Shaping a minibinder for a bacterial helix-turn-helix transcriptional regulator

An arginine projects from a strand of our target, a bacterial helix-turn-helix transcriptional regulator, and meets two helices of a 69-residue minibinder. Nearby lie a target loop bearing proline and valine and a target helix bearing charged side chains.

Target sequence: MVHNSNFCPDFHKAVELIGRRWSGAILREMLAGASRFTEIRSAIPEISDRMLSERLKELEAAGIVTRRVYAETPVRVEYLLTTKGGALEKVVTAIGEWAEEWCGGSPAKKDPAAAAPPPSLRSG

Starting binder: SDSEEDKLIEKYANDADVQPQAALVMQFKDMQENPEKYSEEARENIKNQRDYSRKRLREILATKERKAQ

Folding the sequences together gives this model.
Amino acid sequence: MVHNSNFCPDFHKAVELIGRRWSGAILREMLAGASRFTEIRSAIPEISDRMLSERLKELEAAGIVTRRVYAETPVRVEYLLTTKGGALEKVVTAIGEWAEEWCGGSPAKKDPAAAAPPPSLRSG
Amino acid sequence: SDSEEDKLIEKYANDADVQPQAALVMQFKDMQENPEKYSEEARENIKNQRDYSRKRLREILATKERKAQ
């Protein structure tokens, strides 16, 4: 029941999940094909094993990731995006495009006039 | 206890949900005793996965026991 608020709980929940520290980076690597814990860990050098484990558990609990264990020798563990998780590709892509334009440090993307040198003093 | 857990693992040894998690837990123990049998990558993976697989194994065993009553 709405309590006279513009707040959208579902949108908030989604942003809080994707916006947890490292979750976006993990999803981006998995969308690019990473499926093993050590593979994901290596792609995000600042993440600790404990943090990666916590984020993957959260993503699994949210139905975004599924953990598969194969009883091989040595045992093989893969983390796979579910259909719900794969649907985040367009979200992750949009974040990346926005970040490239606005966070990438290239003035040309943000403001074409800012990327150009100041109006020239070529008088003369 | 570990002994009670081991008995449940044996009881459900061929269960499709139990077997993969139990295999990882058992390979962790084997890796601790025989680390040279595992590549560095395999050891790192098993170590990083052990706690979660053990937790998952306990949950699966509890569910199977309730169903079997």

Every structure and every change in binding here is computed, not measured. Each design makes swaps in the incumbent, the best binder so far, and is compared with it. Swapped positions always belong to the binder.

1. Binder P20 rests on target V69, while Y52 lies against target K57, E60 and R67 and hydrogen-bonds to E60. True or false: P to T at position 20 with Y to W at position 52 would favor binding? Result: False; predicted binding is far weaker, and the start remains the incumbent. No reliable pose emerges, so contacts cannot tell us which swap is responsible.

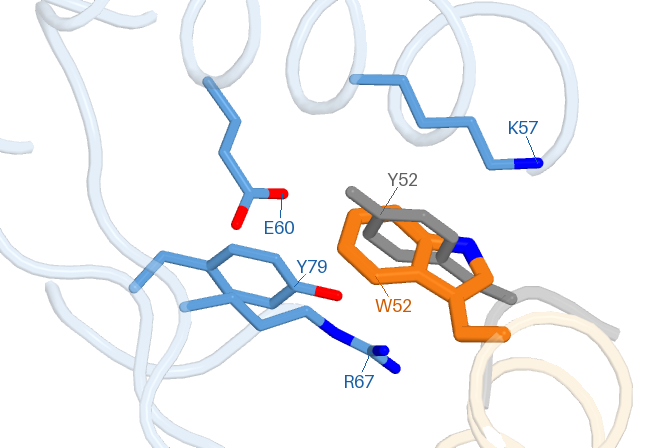
Y to W at position 52 near target K57, E60, R67 and Y79, with the old side chain gray, the new one orange and target residues blue. Dashes in these pictures mark polar contacts in a single prediction; some don't hold up in repeat predictions, and the text doesn't count them.

2. Binder L24 touches target V75, and N48 touches target F37. What's the verdict on L to V at position 24 with N to M at position 48? Result: Favorable; predicted binding is stronger, and this becomes the incumbent. V24 keeps its contact and M48 reaches target D49 as well as F37, though binder I46 leaves target V75. Methionine may suit the aromatic ring better, but either swap could supply the gain.

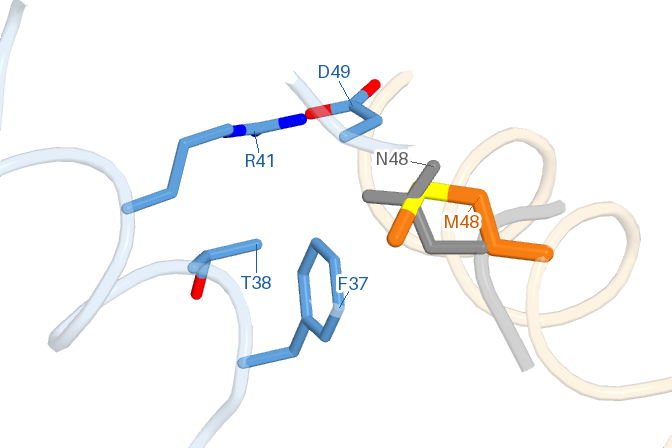
N to M at position 48, with target F37, T38, R41 and D49.

3. Binder V24 now sits against target V75. How does V to R at position 24 affect affinity? Result: Predicted affinity falls sharply, and the incumbent stays. The binder cannot be placed with confidence, probably because a long, charged side chain fits poorly on a nonpolar patch that accepts valine or leucine.

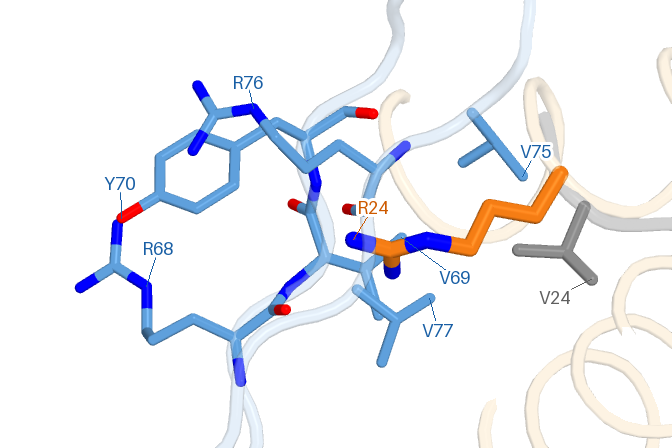
V to R at position 24, overlaid on the earlier pose, with target V69, V75 and V77.

4. Binder Q27 hydrogen-bonds to the backbone of target E72 and V75, and Q49 to target R67 and Y79. How do Q to W at position 27 and Q to Y at position 49 alter the interaction? Result: The modelled interaction is greatly diminished, and neither swap is kept. There is no dependable pose; bulky rings presumably cannot reproduce the glutamines' hydrogen bonds in the same space.

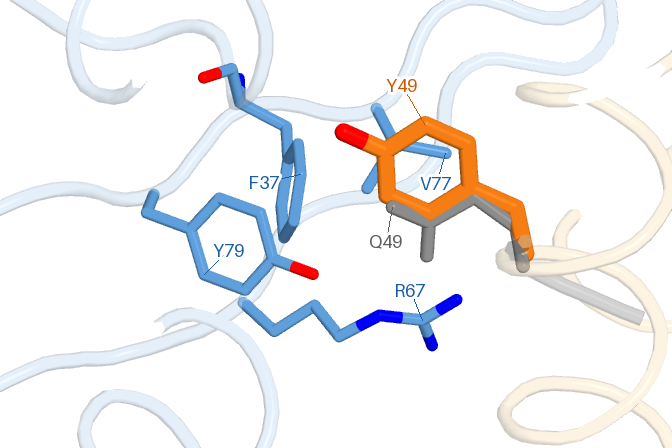
Q to Y at position 49, overlaid on the earlier pose, with target F37, R67, V77 and Y79.

5. Binder A23 touches target A71, E44 forms a salt bridge with target R41, and Y52 meets target K57, E60 and R67. True or false: A to L at position 23, E to M at position 44 and Y to Q at position 52 would favor binding? Result: False; predicted binding is far weaker, and the incumbent holds. L23 adds target V75, M44 trades the salt bridge for target T38, and Q52 keeps target E60 and R67 but loses K57. The lost ring and charge pair may outweigh the additions, including new contacts from binder E41 and N45 to target T38.

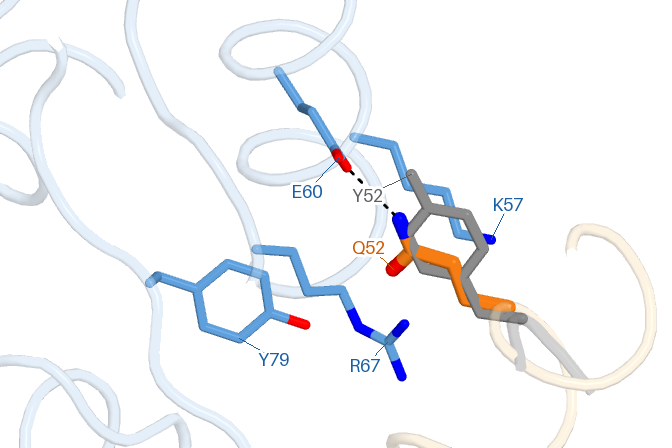
Y to Q at position 52, with target K57, E60, R67 and Y79.

6. Binder M48 lies across target F37 and D49. What's the verdict on M to F at position 48? Result: Unfavorable; predicted binding is weaker, so methionine stays. F48 keeps both partners and adds target S53, so the contacts do not explain the loss. A rigid ring may fit less comfortably than a flexible chain.

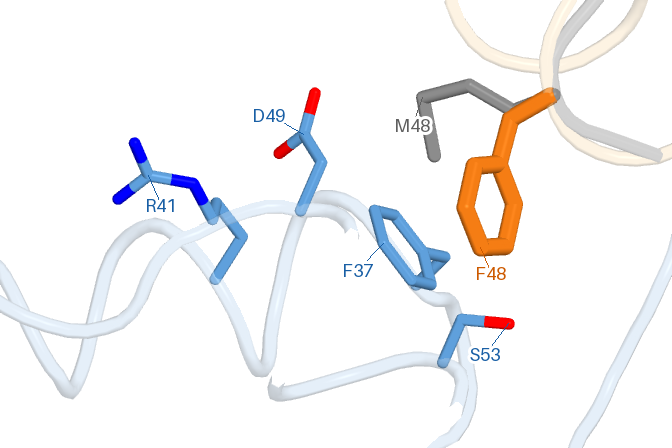
M to F at position 48, with target F37, R41, D49 and S53.

7. Binder V24 touches target V75, E41 grazes target T38, and binder S53 hydrogen-bonds to target R67. What happens to affinity with V to L at position 24, E to L at position 41 and S to D at position 53? Result: Computed affinity drops steeply, and all three are discarded. No trustworthy pose remains. Leucine already occupies position 24 in the starting complex, which casts suspicion on the other swaps, even though aspartate might seem a natural partner for arginine.

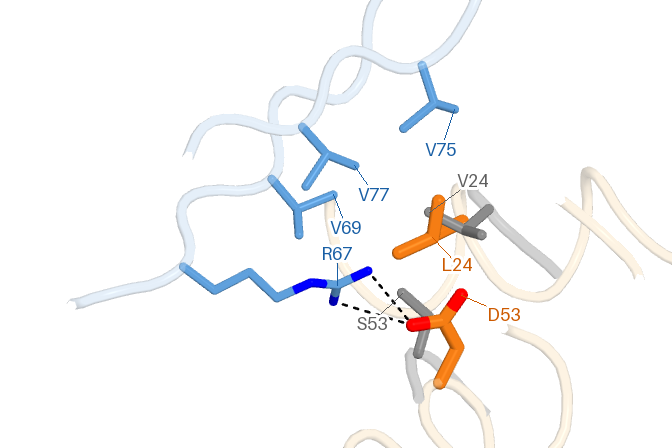
V to L at position 24 and S to D at position 53, with target R67, V69, V75 and V77.

8. Binder D6 and K55 have no lasting target contact, and Q19 only brushes target A71. How do D to E at position 6, Q to K at position 19 and K to E at position 55 alter the interaction? Result: The predicted interaction is enhanced, and all three enter the incumbent. E55 forms a salt bridge with target K57, while contacts at the other two positions are unchanged. Turning a like charge into an opposite one is a plausible cause, though it is not tested alone.

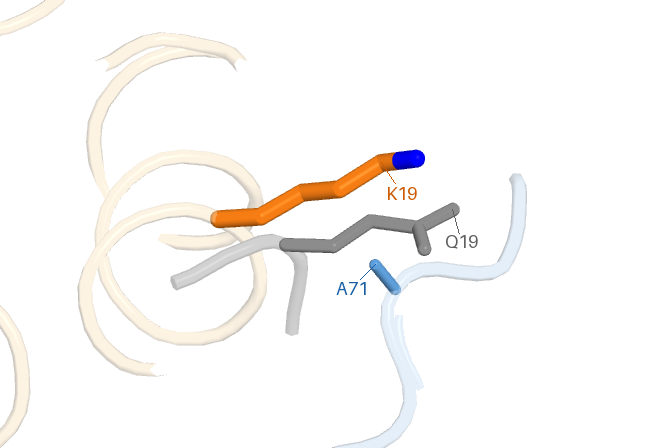
Q to K at position 19, with target A71.

9. Y38, in a binder loop, leans on target P74. True or false: Y to L at position 38 would favor binding? Result: False; predicted binding is far weaker, and tyrosine stays. No convincing pose is found. Aromatic rings stack well against proline, and leucine probably cannot replace that flat face.

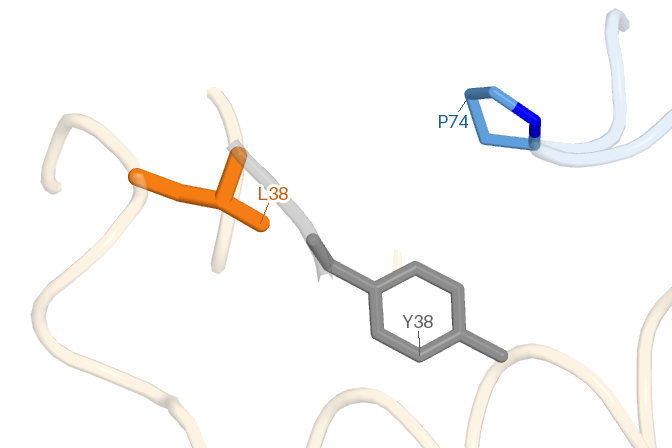
Y to L at position 38, overlaid on the earlier pose, with target P74.

10. Binder E44 pairs with target R41, and Y52 touches target K57 and R67 while hydrogen-bonding to E60. What's the verdict on E to Q at position 44 with Y to W at position 52? Result: Indifferent; predicted binding is about the same, and the incumbent stays. Q44 loses steady contact, while W52 gives up the hydrogen bond but spreads over target L56, K57, E60, R67 and Y79. Broader packing may offset the polar losses. This hints that the proline swap hurts design 1, although the surrounding sequence differs.

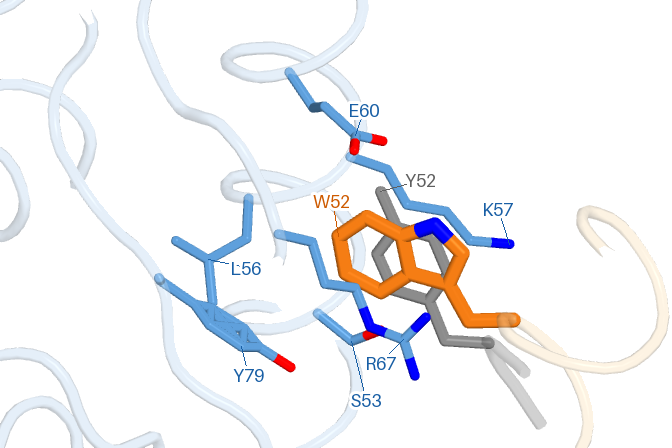
Y to W at position 52, with target L56, K57, E60, R67 and Y79.

11. Binder V24 touches target V75, Q27 holds the target loop's backbone, and Y52 hydrogen-bonds to target E60. How does affinity respond to V to I at position 24, Q to Y at position 27 and Y to D at position 52? Result: Predicted affinity decreases greatly, and nothing is kept. Without a reliable pose we can only infer that tyrosine disrupts the backbone bonds, or that aspartate repels target E60.

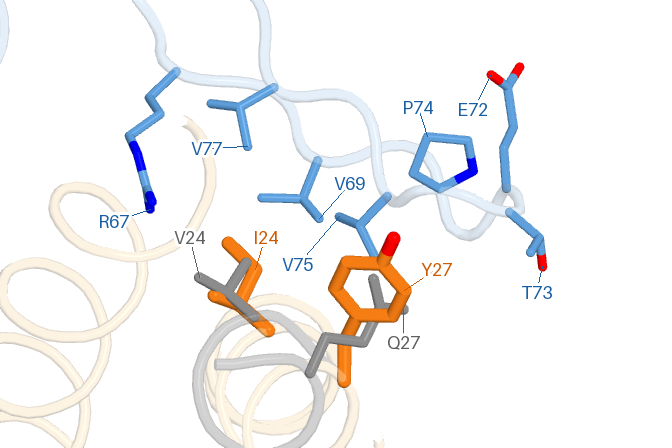
Q to Y at position 27 and V to I at position 24, with target V69, E72, P74 and V75.

12. Binder Q27 still bonds to the backbone of target E72 and V75, and Q49 to target R67 and Y79. What do Q to K at position 27 and Q to N at position 49 do to the interaction? Result: The modelled interaction is greatly diminished, and both glutamines stay. The binder's placement becomes uncertain. Polarity alone seems insufficient: lysine's side chain cannot accept a hydrogen bond, and asparagine has a shorter reach.

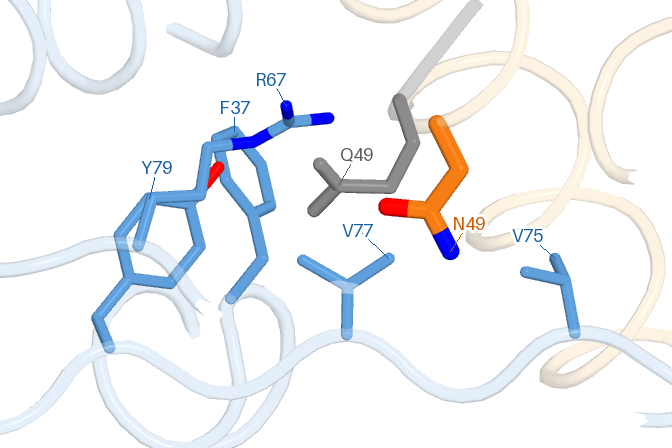
Q to N at position 49, overlaid on the earlier pose, with target R67, V77 and Y79.

13. Binder M48 touches target F37 and D49, Q49 bonds to target R67 and Y79, and E55 pairs with target K57. True or false: M to D at position 48, Q to M at position 49 and E to K at position 55 would favor binding? Result: False; predicted binding is weaker, and the incumbent holds. The pose shifts, with D48 forming a salt bridge to target R67 and hydrogen bonds to target S53 and Y79, and binder N45 bonding to target F37 and T38. These gains apparently fail to repay the loss of the bonds at positions 49 and 55, and of those from binder Q21 to target R67 and binder Q27 to target E72.

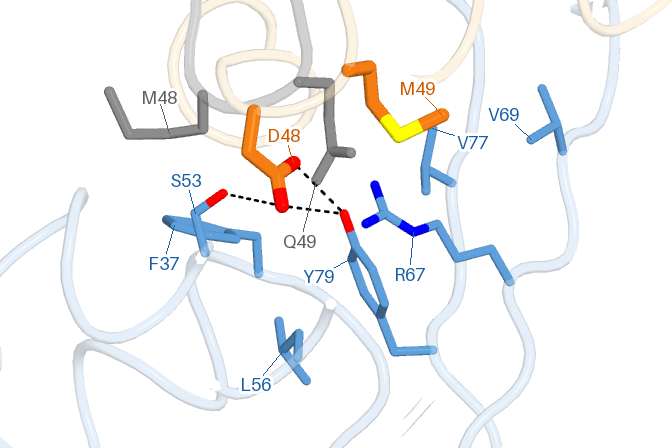
Q to M at position 49 and M to D at position 48, with target F37, S53, R67 and Y79.

14. Binder Q21 hydrogen-bonds to target R67, and A23 touches target A71. What's the verdict on Q to I at position 21 with A to V at position 23? Result: Unfavorable; predicted binding is much weaker, and both are dropped. V23 keeps its partner and binder Y52 gains packing, but I21 has no steady contact. The missing bond to the arginine is the likelier cause.

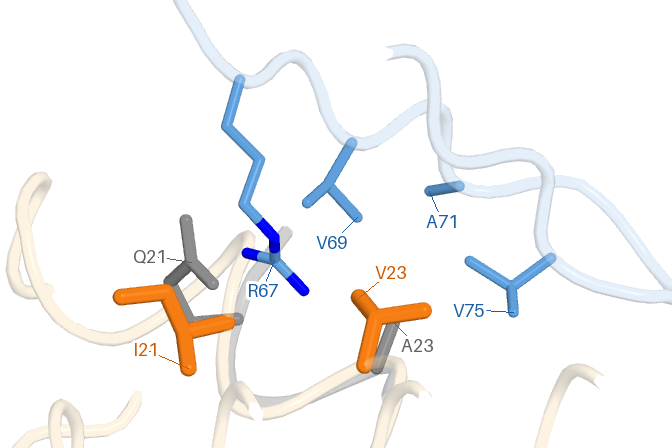
A to V at position 23 and Q to I at position 21, with target R67, V69, A71 and V75.

15. Binder E44 pairs with target R41, and binder S53 hydrogen-bonds to target R67. How do E to I at position 44 and S to A at position 53 affect affinity? Result: Computed affinity decreases, and the incumbent stays. Both new side chains merely skim those arginines. The lost polar links probably outweigh a new hydrogen bond from binder E41 to target T38.

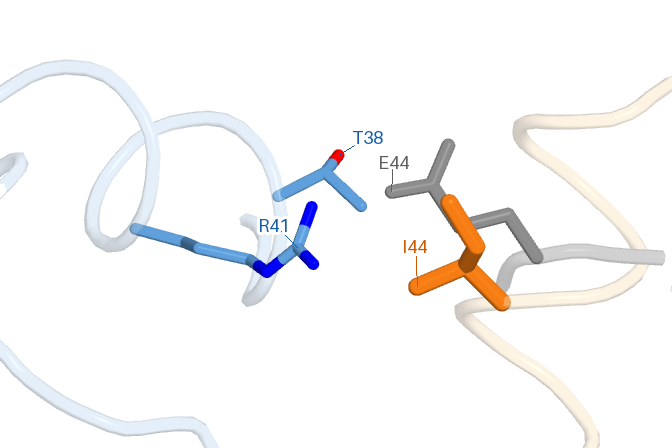
E to I at position 44, with target T38 and R41.

16. Binder A42 rests on target P74. How does A to D at position 42 alter the interaction? Result: The predicted interaction is enhanced, and this becomes the incumbent. D42 keeps the proline contact and adds a salt bridge with target R36, the likely source of the gain. Binder A23 also reaches target V75, while binder E41 and N45 gain hydrogen bonds to target T38 and the F37 backbone, respectively.

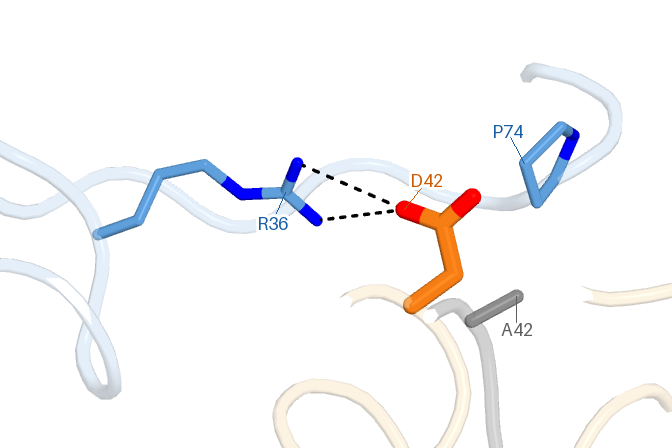
A to D at position 42, with target R36 and P74.

17. Binder V24 touches target V75, and Y52 meets target K57, E60 and R67. True or false: V to L at position 24 with Y to L at position 52 would favor binding? Result: False; predicted binding is weaker, and neither is kept. L24 adds target V69, but L52 loses target E60, and binder D42 loses its bridge to target R36. Those losses may outweigh the salt bridges gained from binder E55 and R56 to target K57 and E60.

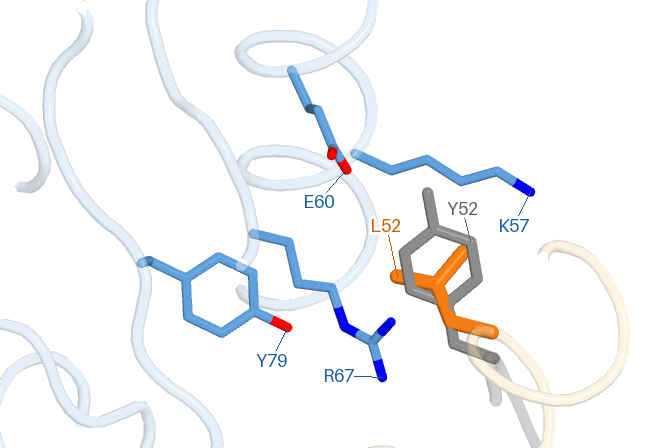
Y to L at position 52, with target K57, E60, R67 and Y79.

18. Binder Q49 hydrogen-bonds to target R67 and Y79 and lies against V77. What's the verdict on Q to M at position 49 alone? Result: Unfavorable; predicted binding is far weaker, and glutamine stays. M49 touches target R67 and V77 without those bonds, while binder Q21 and N45 lose their bonds to target R67 and T38. The amide appears to support a wider network, so the milder loss in design 13 may reflect compensation by binder D48.

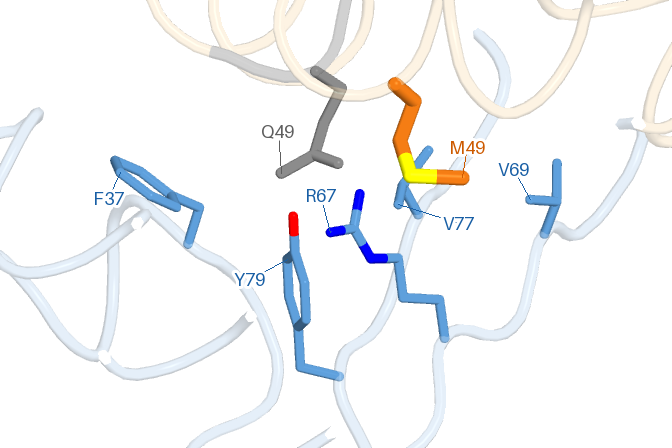
Q to M at position 49, with target F37, R67, V77 and Y79.

19. Binder Q21 bonds to target R67, I46 touches target V75, and Y52 covers target K57, E60 and R67. What becomes of affinity with Q to F at position 21, I to M at position 46 and Y to G at position 52? Result: Predicted affinity falls sharply, and the incumbent holds. M46 keeps its partner, F21 exchanges the hydrogen bond for contact with target V69, and G52 makes no lasting contact. Stripping partners from the arginine probably hurts, and glycine may also loosen the helix.

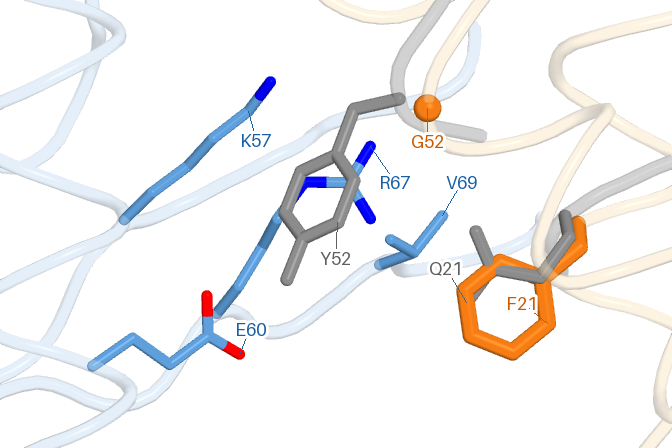
Y to G at position 52 and Q to F at position 21, with target K57, E60, R67 and V69.

The best overall is design 16, which has a confidently modelled interface and is predicted to bind far better than the start. It carries E6, K19, V24, D42, M48 and E55 from designs 2, 8 and 16.

Final binder: SDSEEEKLIEKYANDADVKPQAAVVMQFKDMQENPEKYSEEDRENIKMQRDYSRERLREILATKERKAQ

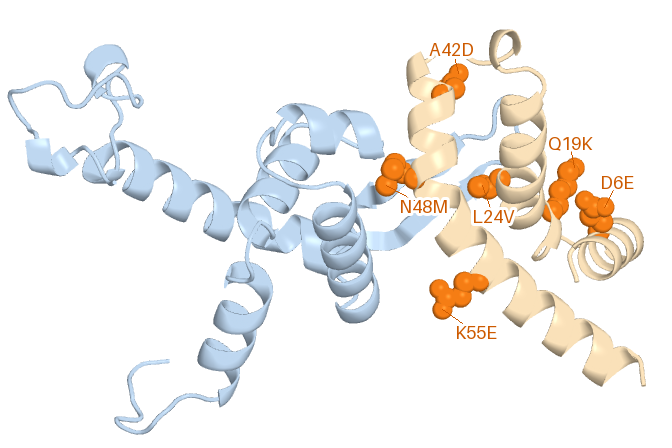
The final complex, with the target pale blue, the binder pale orange and side chains that differ from the start as orange spheres.

So what does this target want? The predictions favor well-placed hydrogen bonds to target R67 from binder Q21, Q49 and S53, with the clearest evidence for Q49. Beside them they favor an aromatic residue at binder position 52, either tyrosine or possibly tryptophan. Along the target loop from A71 to V75, they favor binder Q27 against the backbone, a compact nonpolar residue at position 24, and the ring of Y38 on target P74.

Around the edges, they favor flexible methionine at binder position 48 against target F37, and acidic side chains facing the target's positive charges. Binder D42 opposite target R36 is the best supported case; E44 and E55 are only changed alongside other swaps, and the bridge from E55 to target K57 is absent from the final model. The predictions argue against arginine at position 24, leucine at 38, phenylalanine at 48 and methionine at 49, and more generally against giving up the hydrogen bonds around target R67 for nonpolar bulk.